Side-chain replacements in a minibinder against a Mut7-C RNase domain protein

The target is a bacterial Mut7-C RNase domain-containing protein.

Target sequence: MKQSRELRFSAERTLGKLAKWLRILGFDTSFEPETDGQPYIEPGRIQLTRIRDRKKDKLPEKRIFITSDHYIEQLRQVLQSLKIEPLELCPFSRCIRCNHLIEMADKTDVLGKVPDFIWETHDVFHICRRCNKIYWPGSHTKRSLDNIQRLFDD

Starting binder sequence: SKEELRESGKKFLKLGKKGKPDFREVFKNVKDLSEEEREVFRDFLRKVFKEAGKEEYANLSDEELSEKILEPKGYLIFIKKVVLLLF

Computed backbone of the complex, before any changes:
Amino acid sequence: MKQSRELRFSAERTLGKLAKWLRILGFDTSFEPETDGQPYIEPGRIQLTRIRDRKKDKLPEKRIFITSDHYIEQLRQVLQSLKIEPLELCPFSRCIRCNHLIEMADKTDVLGKVPDFIWETHDVFHICRRCNKIYWPGSHTKRSLDNIQRLFDD
Amino acid sequence: SKEELRESGKKFLKLGKKGKPDFREVFKNVKDLSEEEREVFRDFLRKVFKEAGKEEYANLSDEELSEKILEPKGYLIFIKKVVLLLF
């Protein structure tokens, strides 16, 4: 891997599910509430929006205008518009709740913080140190992988 | 075996930033790894391909293995196994 870009996104309020899935794919994605009708664009982030606004057209920030109402098509549009390759994906590396990178946790450190059945049947855990959400492999992981595979099957 | 793959995967994740699962950083910094750490890296890759039914990939030379994992198809196989085992 000679060079990789750091793609960071800012998703407007109406694109919450798109933001979640970009985080699932491993991309740093802020999801901001609307504030007084003004765009909230952190410098260096690619803006994801469903609204064309002449005032926004004067901004130097890169934008993608999302055209579909369906989140899979929205996600496909983002991937295609930026020509994102599979090597740029790092699925499940980010907390879907708070956007921070998660960390591998010792099993003893999560005792009492997950259901006993889960603790007894799993030996790999990750934790978000920002919001303390704990992650482990499960059925939703498999379903998410099926969706990820469909993004590149065509 | 799946147990061996999972243990190898745990070791692989520890090559990143203090156990963080952003394994793109591992690929990015492979040249900075010690020889012992590079063996952990290659061992996990070979086990992933073997478990995916791609045994011919698991038997590639070190250089060829590195090229194969960087191809879109190879990488998608890799991330699928990593996610199912560890996340």

All structures and binding effects described here are computed, not measured.

The first design makes Lys54Glu + Tyr75Phe and is predicted to perform worse against the target than its parent, meaning the best binder so far. Position 54 makes no lasting contact. In helix 6, Phe75 still lies against target Pro86 and Leu87, but without a hydroxyl it loses the hydrogen bond to the backbone of target Leu89, the likelier cause. The starting binder remains the parent.

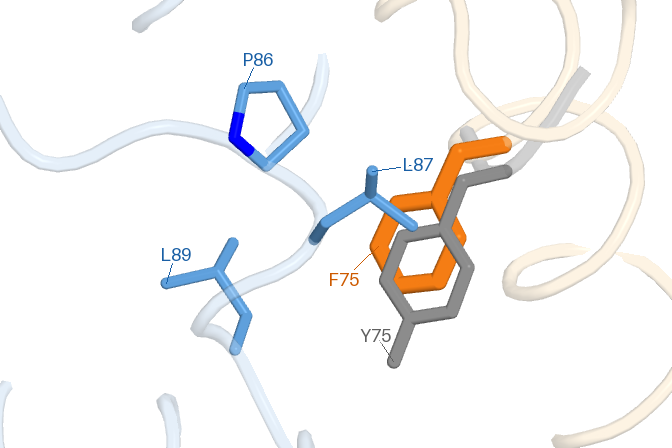
Tyr75Phe beside target Pro86, Leu87 and Leu89, with the old side chain gray, the new one orange and target residues blue. Only one of the repeated predictions is pictured each time, with dashes for its possible hydrogen bonds; the discussion ignores those that don't recur across predictions.

Carrying Leu5Ile + Lys20Arg, the binder forms a stronger predicted interaction and becomes the parent. Position 5 stays off the interface. Loop residue 20 keeps touching target Leu101 and trades contact with target Glu103 for a hydrogen bond to the Ile102 backbone. Binder Lys18 and Gly19 gain hydrogen bonds to target Met104 and His126, suggesting a better-seated loop, though neither replacement is tested alone.

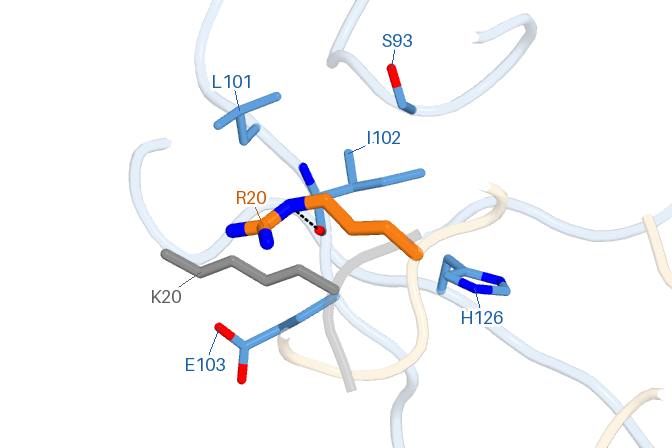
Lys20Arg with target Leu101, Ile102 and Glu103.

What Tyr75Asn + Phe87Leu produces is much weaker predicted binding. In the parent, Tyr75 rests on target Pro86 and Leu87, while the terminal Phe87 meets target His126. The variant cannot be placed reliably, so its contacts are unknown, but removing both rings plausibly strips away important packing.

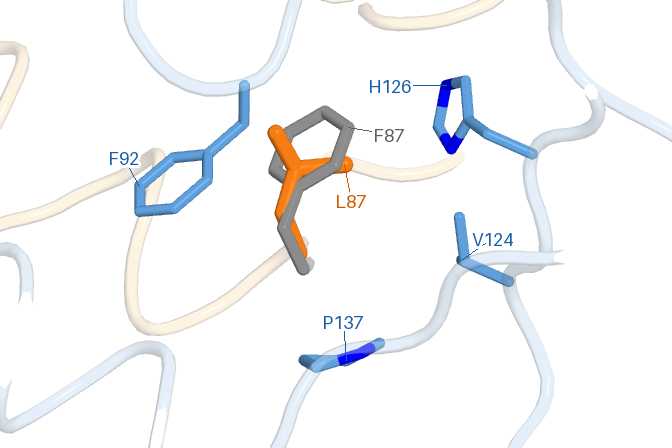
Phe87Leu with target Phe92, Val124, His126 and Pro137.

The binder with Lys10Arg + Ile69Phe + Phe87Leu is expected to bind far less avidly than the parent. Arg10 forms a salt bridge with target Asp123, and position 69 remains peripheral. Leucine at 87 only grazes target His126, and its backbone no longer bonds to target Thr141. The binder also shifts. Phe87Leu is again a suspect, though not isolated.

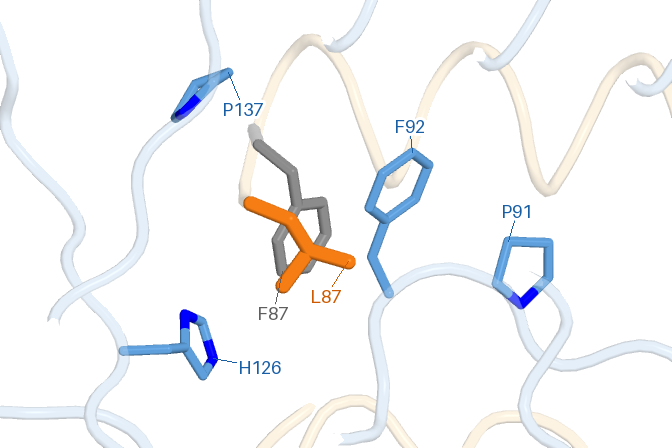
Phe87Leu with target Pro91, Phe92, His126 and Pro137.

For binding to the target, Leu13Lys + Leu70Val + Pro72Phe is predicted to be highly detrimental. The original residues touch target Met104, Leu87 and Pro86, respectively. No dependable binding arrangement emerges; adding charge at one nonpolar contact while reshaping the others may spoil the fit.

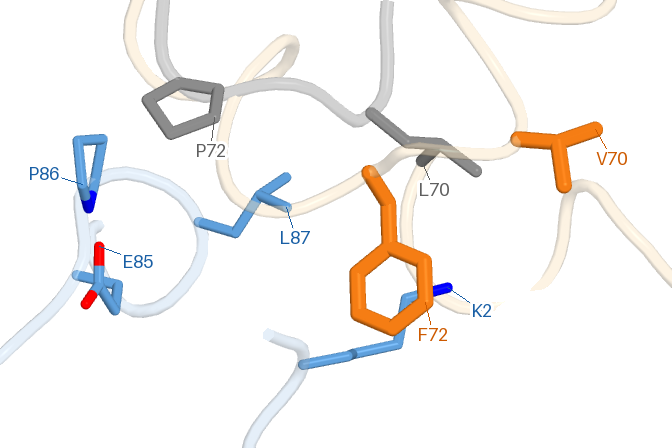
Leu70Val + Pro72Phe overlaid on the parent's pose, near target Pro86 and Leu87.

The Leu70Ile + Leu76Phe + Leu84Phe variant is one to drop, with worse predicted binding. Ile70 still meets target Leu87. Phe76 leaves target Pro86 for Ile148 and Gln149, while Phe84 leaves target Leu145 and reaches Pro137. The larger rings may force the accompanying shift, in which binder Lys10 and Leu13 lose their packing.

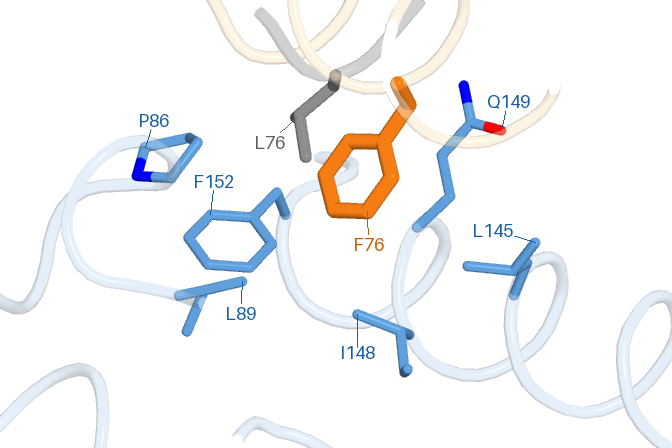
Leu76Phe with target Pro86, Ile148, Gln149 and Phe152.

Against the target, Lys10Glu + Pro21Thr + Leu84Phe is computed to perform worse than the parent. Glu10 moves from target Val124 to Met104, perhaps repelled by the target's acidic Asp123. Thr21 exchanges target Phe92 and Ser93 for His126, while Phe84 retains target Leu145. Binder Lys18 and Gly19 lose hydrogen bonds, so the rigid proline may help shape their loop.

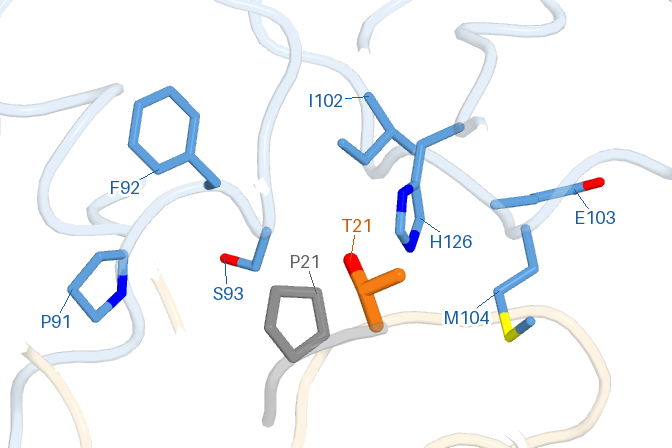
Pro21Thr with target Phe92, Ser93 and His126.

Carrying Asp22Tyr + Leu70Val + Leu76Arg, the binder forms a far weaker modelled interaction. Tyr22 moves from target Cys90 to Leu101, and Val70 still touches target Leu87. Arg76 pairs with target Asp153 but gives up leucine's packing against target Pro86 and Phe152. A salt bridge may be poor compensation for that hydrophobic fit.

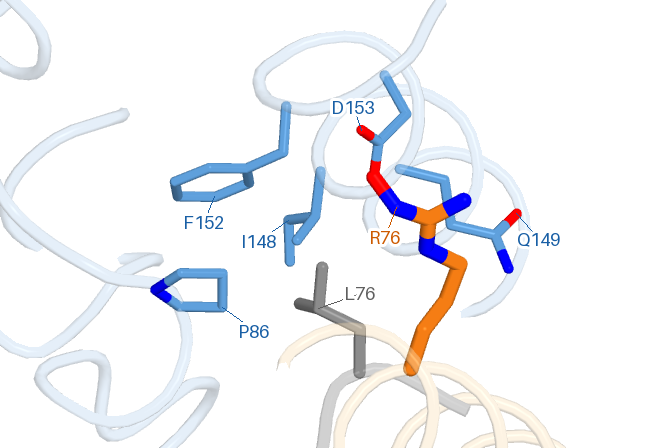
Leu76Arg with target Pro86, Phe152 and Asp153.

Leu13Pro + Lys18Arg produces weaker predicted binding. Pro13 loses contact with target Met104 and, lacking a backbone amide hydrogen, may distort helix 1. Arg18 keeps its backbone bond to target Met104 but not lysine's salt bridge with target Glu103. Either replacement could be responsible.

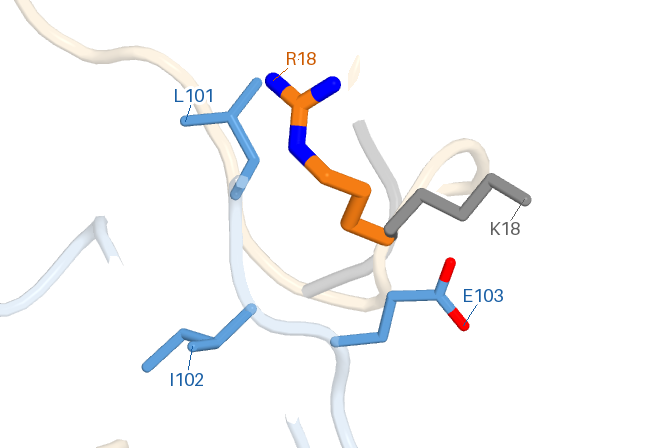
Lys18Arg with target Leu101, Ile102 and Glu103.

The binder with Leu84Glu + Leu86Phe is expected to bind more avidly, and it becomes the parent. Near the end of helix 6, Phe86 settles against target Val124, which leucine only brushed. Glu84 keeps contact with target Leu145 but not Lys142. Binder Arg6 and Lys10 gain salt bridges to target Asp123. The ring may fill space and help seat helix 1, but the credit belongs to the pair.

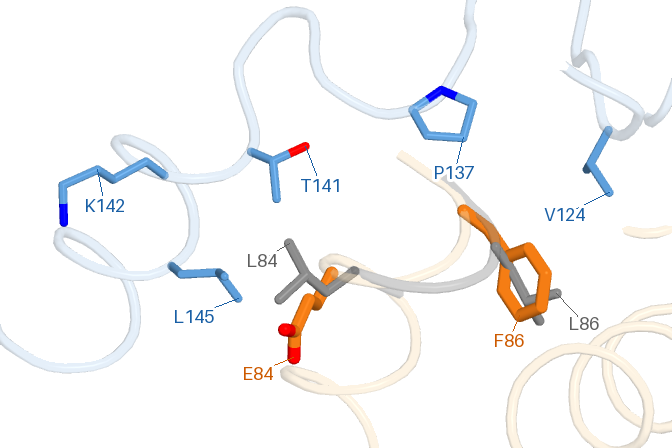
Leu84Glu + Leu86Phe with target Val124, Lys142 and Leu145.

For predicted binding, Phe27Leu + Leu70Lys is about neutral, and the parent stays. Both new side chains merely skim target Leu87, against which Leu70 had packed. Binder Arg24 gains a hydrogen bond to the backbone of target Glu88. Either the packing at 70 is dispensable or this gain offsets its loss.

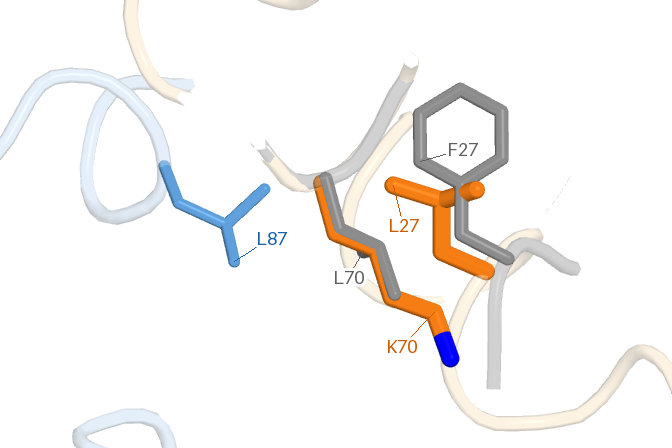
Phe27Leu + Leu70Lys beside target Leu87.

The Phe23Pro + Phe27Leu + Leu70Lys variant is dropped, with far worse predicted binding. It differs from the preceding design only by Phe23Pro, which therefore accounts for the damage in this background. Neither residue at 23 touches the target steadily, yet binder Pro21 loses target Phe92 and Ser93. Proline probably bends the loop unfavorably, or the lost ring supported it from within.

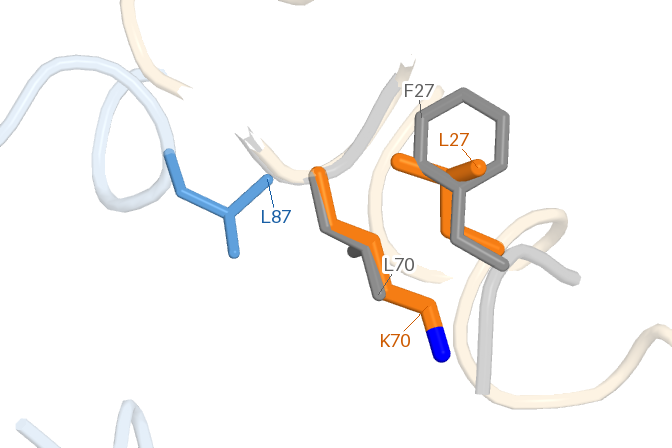
The Phe27Leu + Leu70Lys portion of this design beside target Leu87.

Against the target, Phe27Leu + Arg46Val + Lys54Ile is predicted to perform better, and all three replacements pass into the new parent. None of these positions, in helix 2, helix 3 and a loop, holds a lasting target contact before or after. Binder Arg24 leaves target Cys90 and bonds to the backbone of target Leu87, but the contacts do not clearly explain the gain.

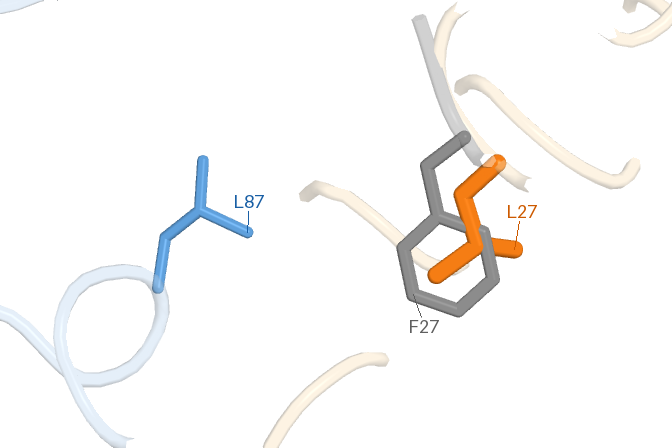
Phe27Leu with target Leu87.

Carrying Arg20Glu + Pro21Leu + Phe87Trp, the binder forms a weaker predicted interaction. Trp87 keeps phenylalanine's contacts and adds target Ile102, Tyr135 and Gly138. However, Glu20 largely withdraws from target Leu101 and loses target Glu103, possibly through charge repulsion, and Leu21 moves from target Ser93 to His126. Losses in the loop may outweigh anything the larger ring offers.

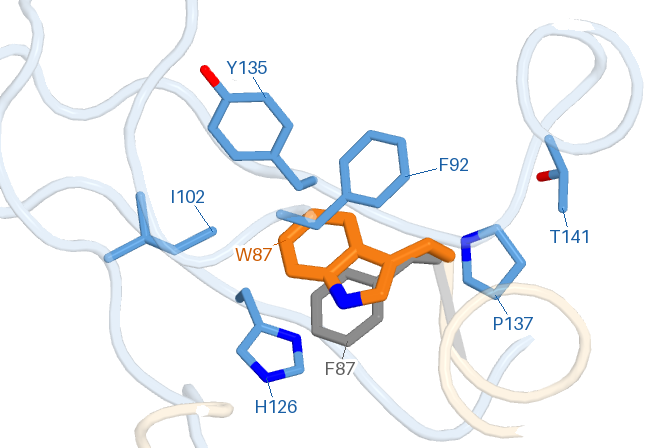
Phe87Trp with target Phe92, Ile102, His126 and Tyr135.

What Gly19Thr + Lys80Tyr produces is weaker computed binding. Thr19 preserves the backbone bond to target Met104, while Tyr80 keeps target Leu145 but loses Ile148. These small differences leave the cause unclear; threonine might strain a loop shape that glycine adopts easily.

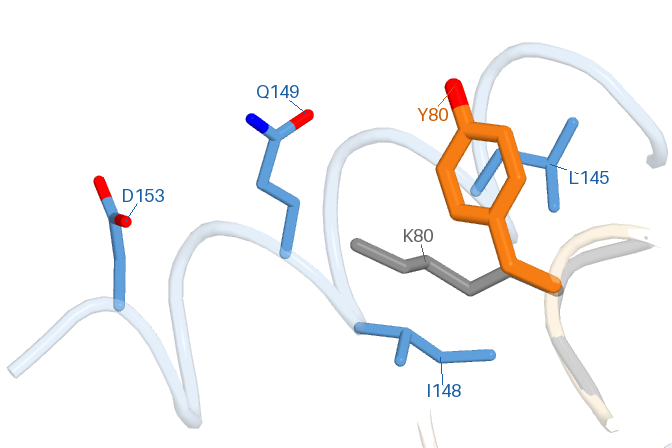
Lys80Tyr with target Leu145 and Ile148.

The binder with Lys10Ser + Lys80His is expected to bind about as avidly as the parent, which is retained. Binder positions 6 and 10 lose their salt bridges to target Asp123, but binder Glu7 also ceases to crowd that like charge, and binder Leu13 and Pro21 gain packing. His80 loses target Ile148 just as Tyr80 does, so that loss alone probably does not explain the preceding result.

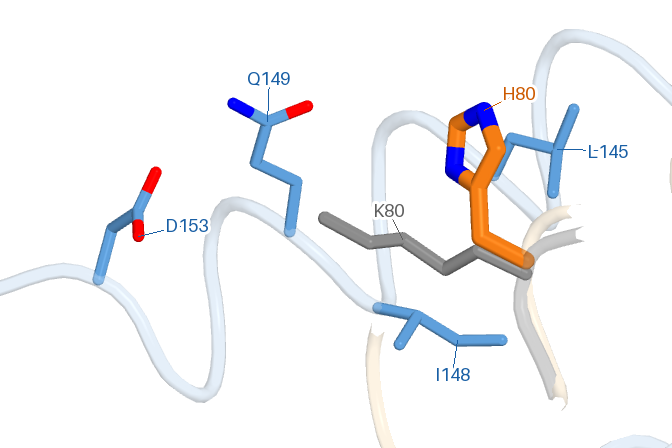
Lys80His with target Leu145 and Ile148.

For binding to the target, Arg24Ile + Phe87Ala is predicted to be severely detrimental. Ile24 still touches target Leu87 but loses the hydrogen bond to its backbone. Ala87 retains target Phe92 while losing His126 and Thr141, and helix 1 sheds contacts too. Both the missing polar group and the missing ring may contribute.

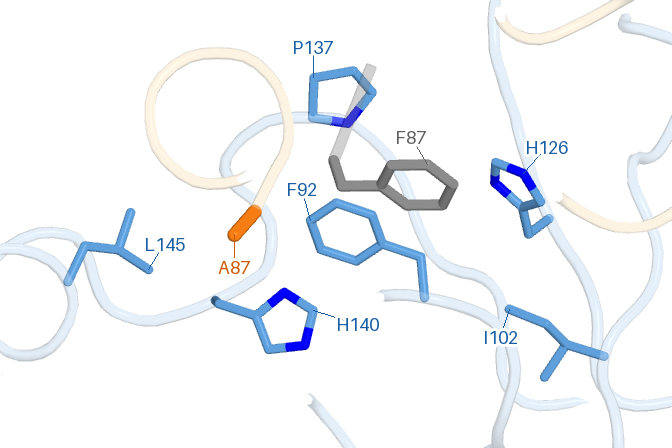
Phe87Ala with target Phe92, Ile102 and His126.

The best design overall carries Leu5Ile + Lys20Arg + Phe27Leu + Arg46Val + Lys54Ile + Leu84Glu + Leu86Phe. It is predicted to bind far better than the starting binder, with a confidently modelled interface.

Final sequence: SKEEIRESGKKFLKLGKKGRPDFREVLKNVKDLSEEEREVFRDFLVKVFKEAGIEEYANLSDEELSEKILEPKGYLIFIKKVVELFF

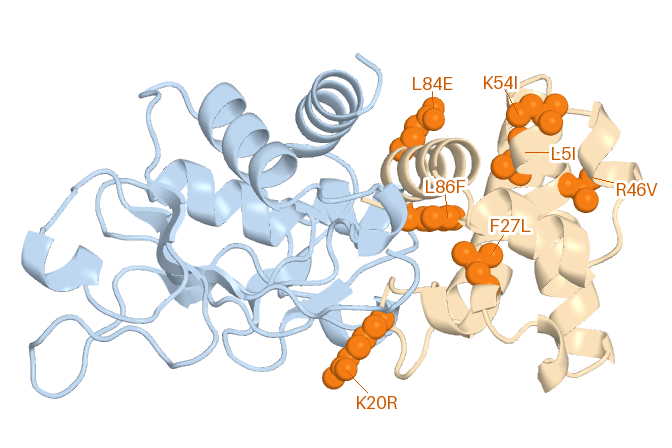
The whole final complex, with the target pale blue, the binder pale orange and side chains that differ from the start as orange spheres.

The predictions favor a binder that grips this target with helix 6 and the loop around position 20, although most evidence comes from combined replacements. Along the helix, they favor Tyr75 bonding to the backbone of target Leu89, a compact hydrophobic Leu76 against target Pro86 and Phe152, and Phe86 on target Val124, accompanied by binder Glu84. Just beyond it, they favor an aromatic residue at 87 against target Phe92 and His126.

In and beside the loop, the preferred residues are a flexible Gly19, a positive Arg20 near target Glu103, a rigid Pro21 and a hydrogen-bonding Arg24. In helix 1, nonpolar Leu13 suits target Met104, and basic residues suit target Asp123, though their salt bridges appear replaceable. The predictions argue against proline at binder position 23 and, less directly, against proline or charge at 13, acids at 10 or 20, bulky or charged residues at 76, and smaller nonaromatic side chains at 87.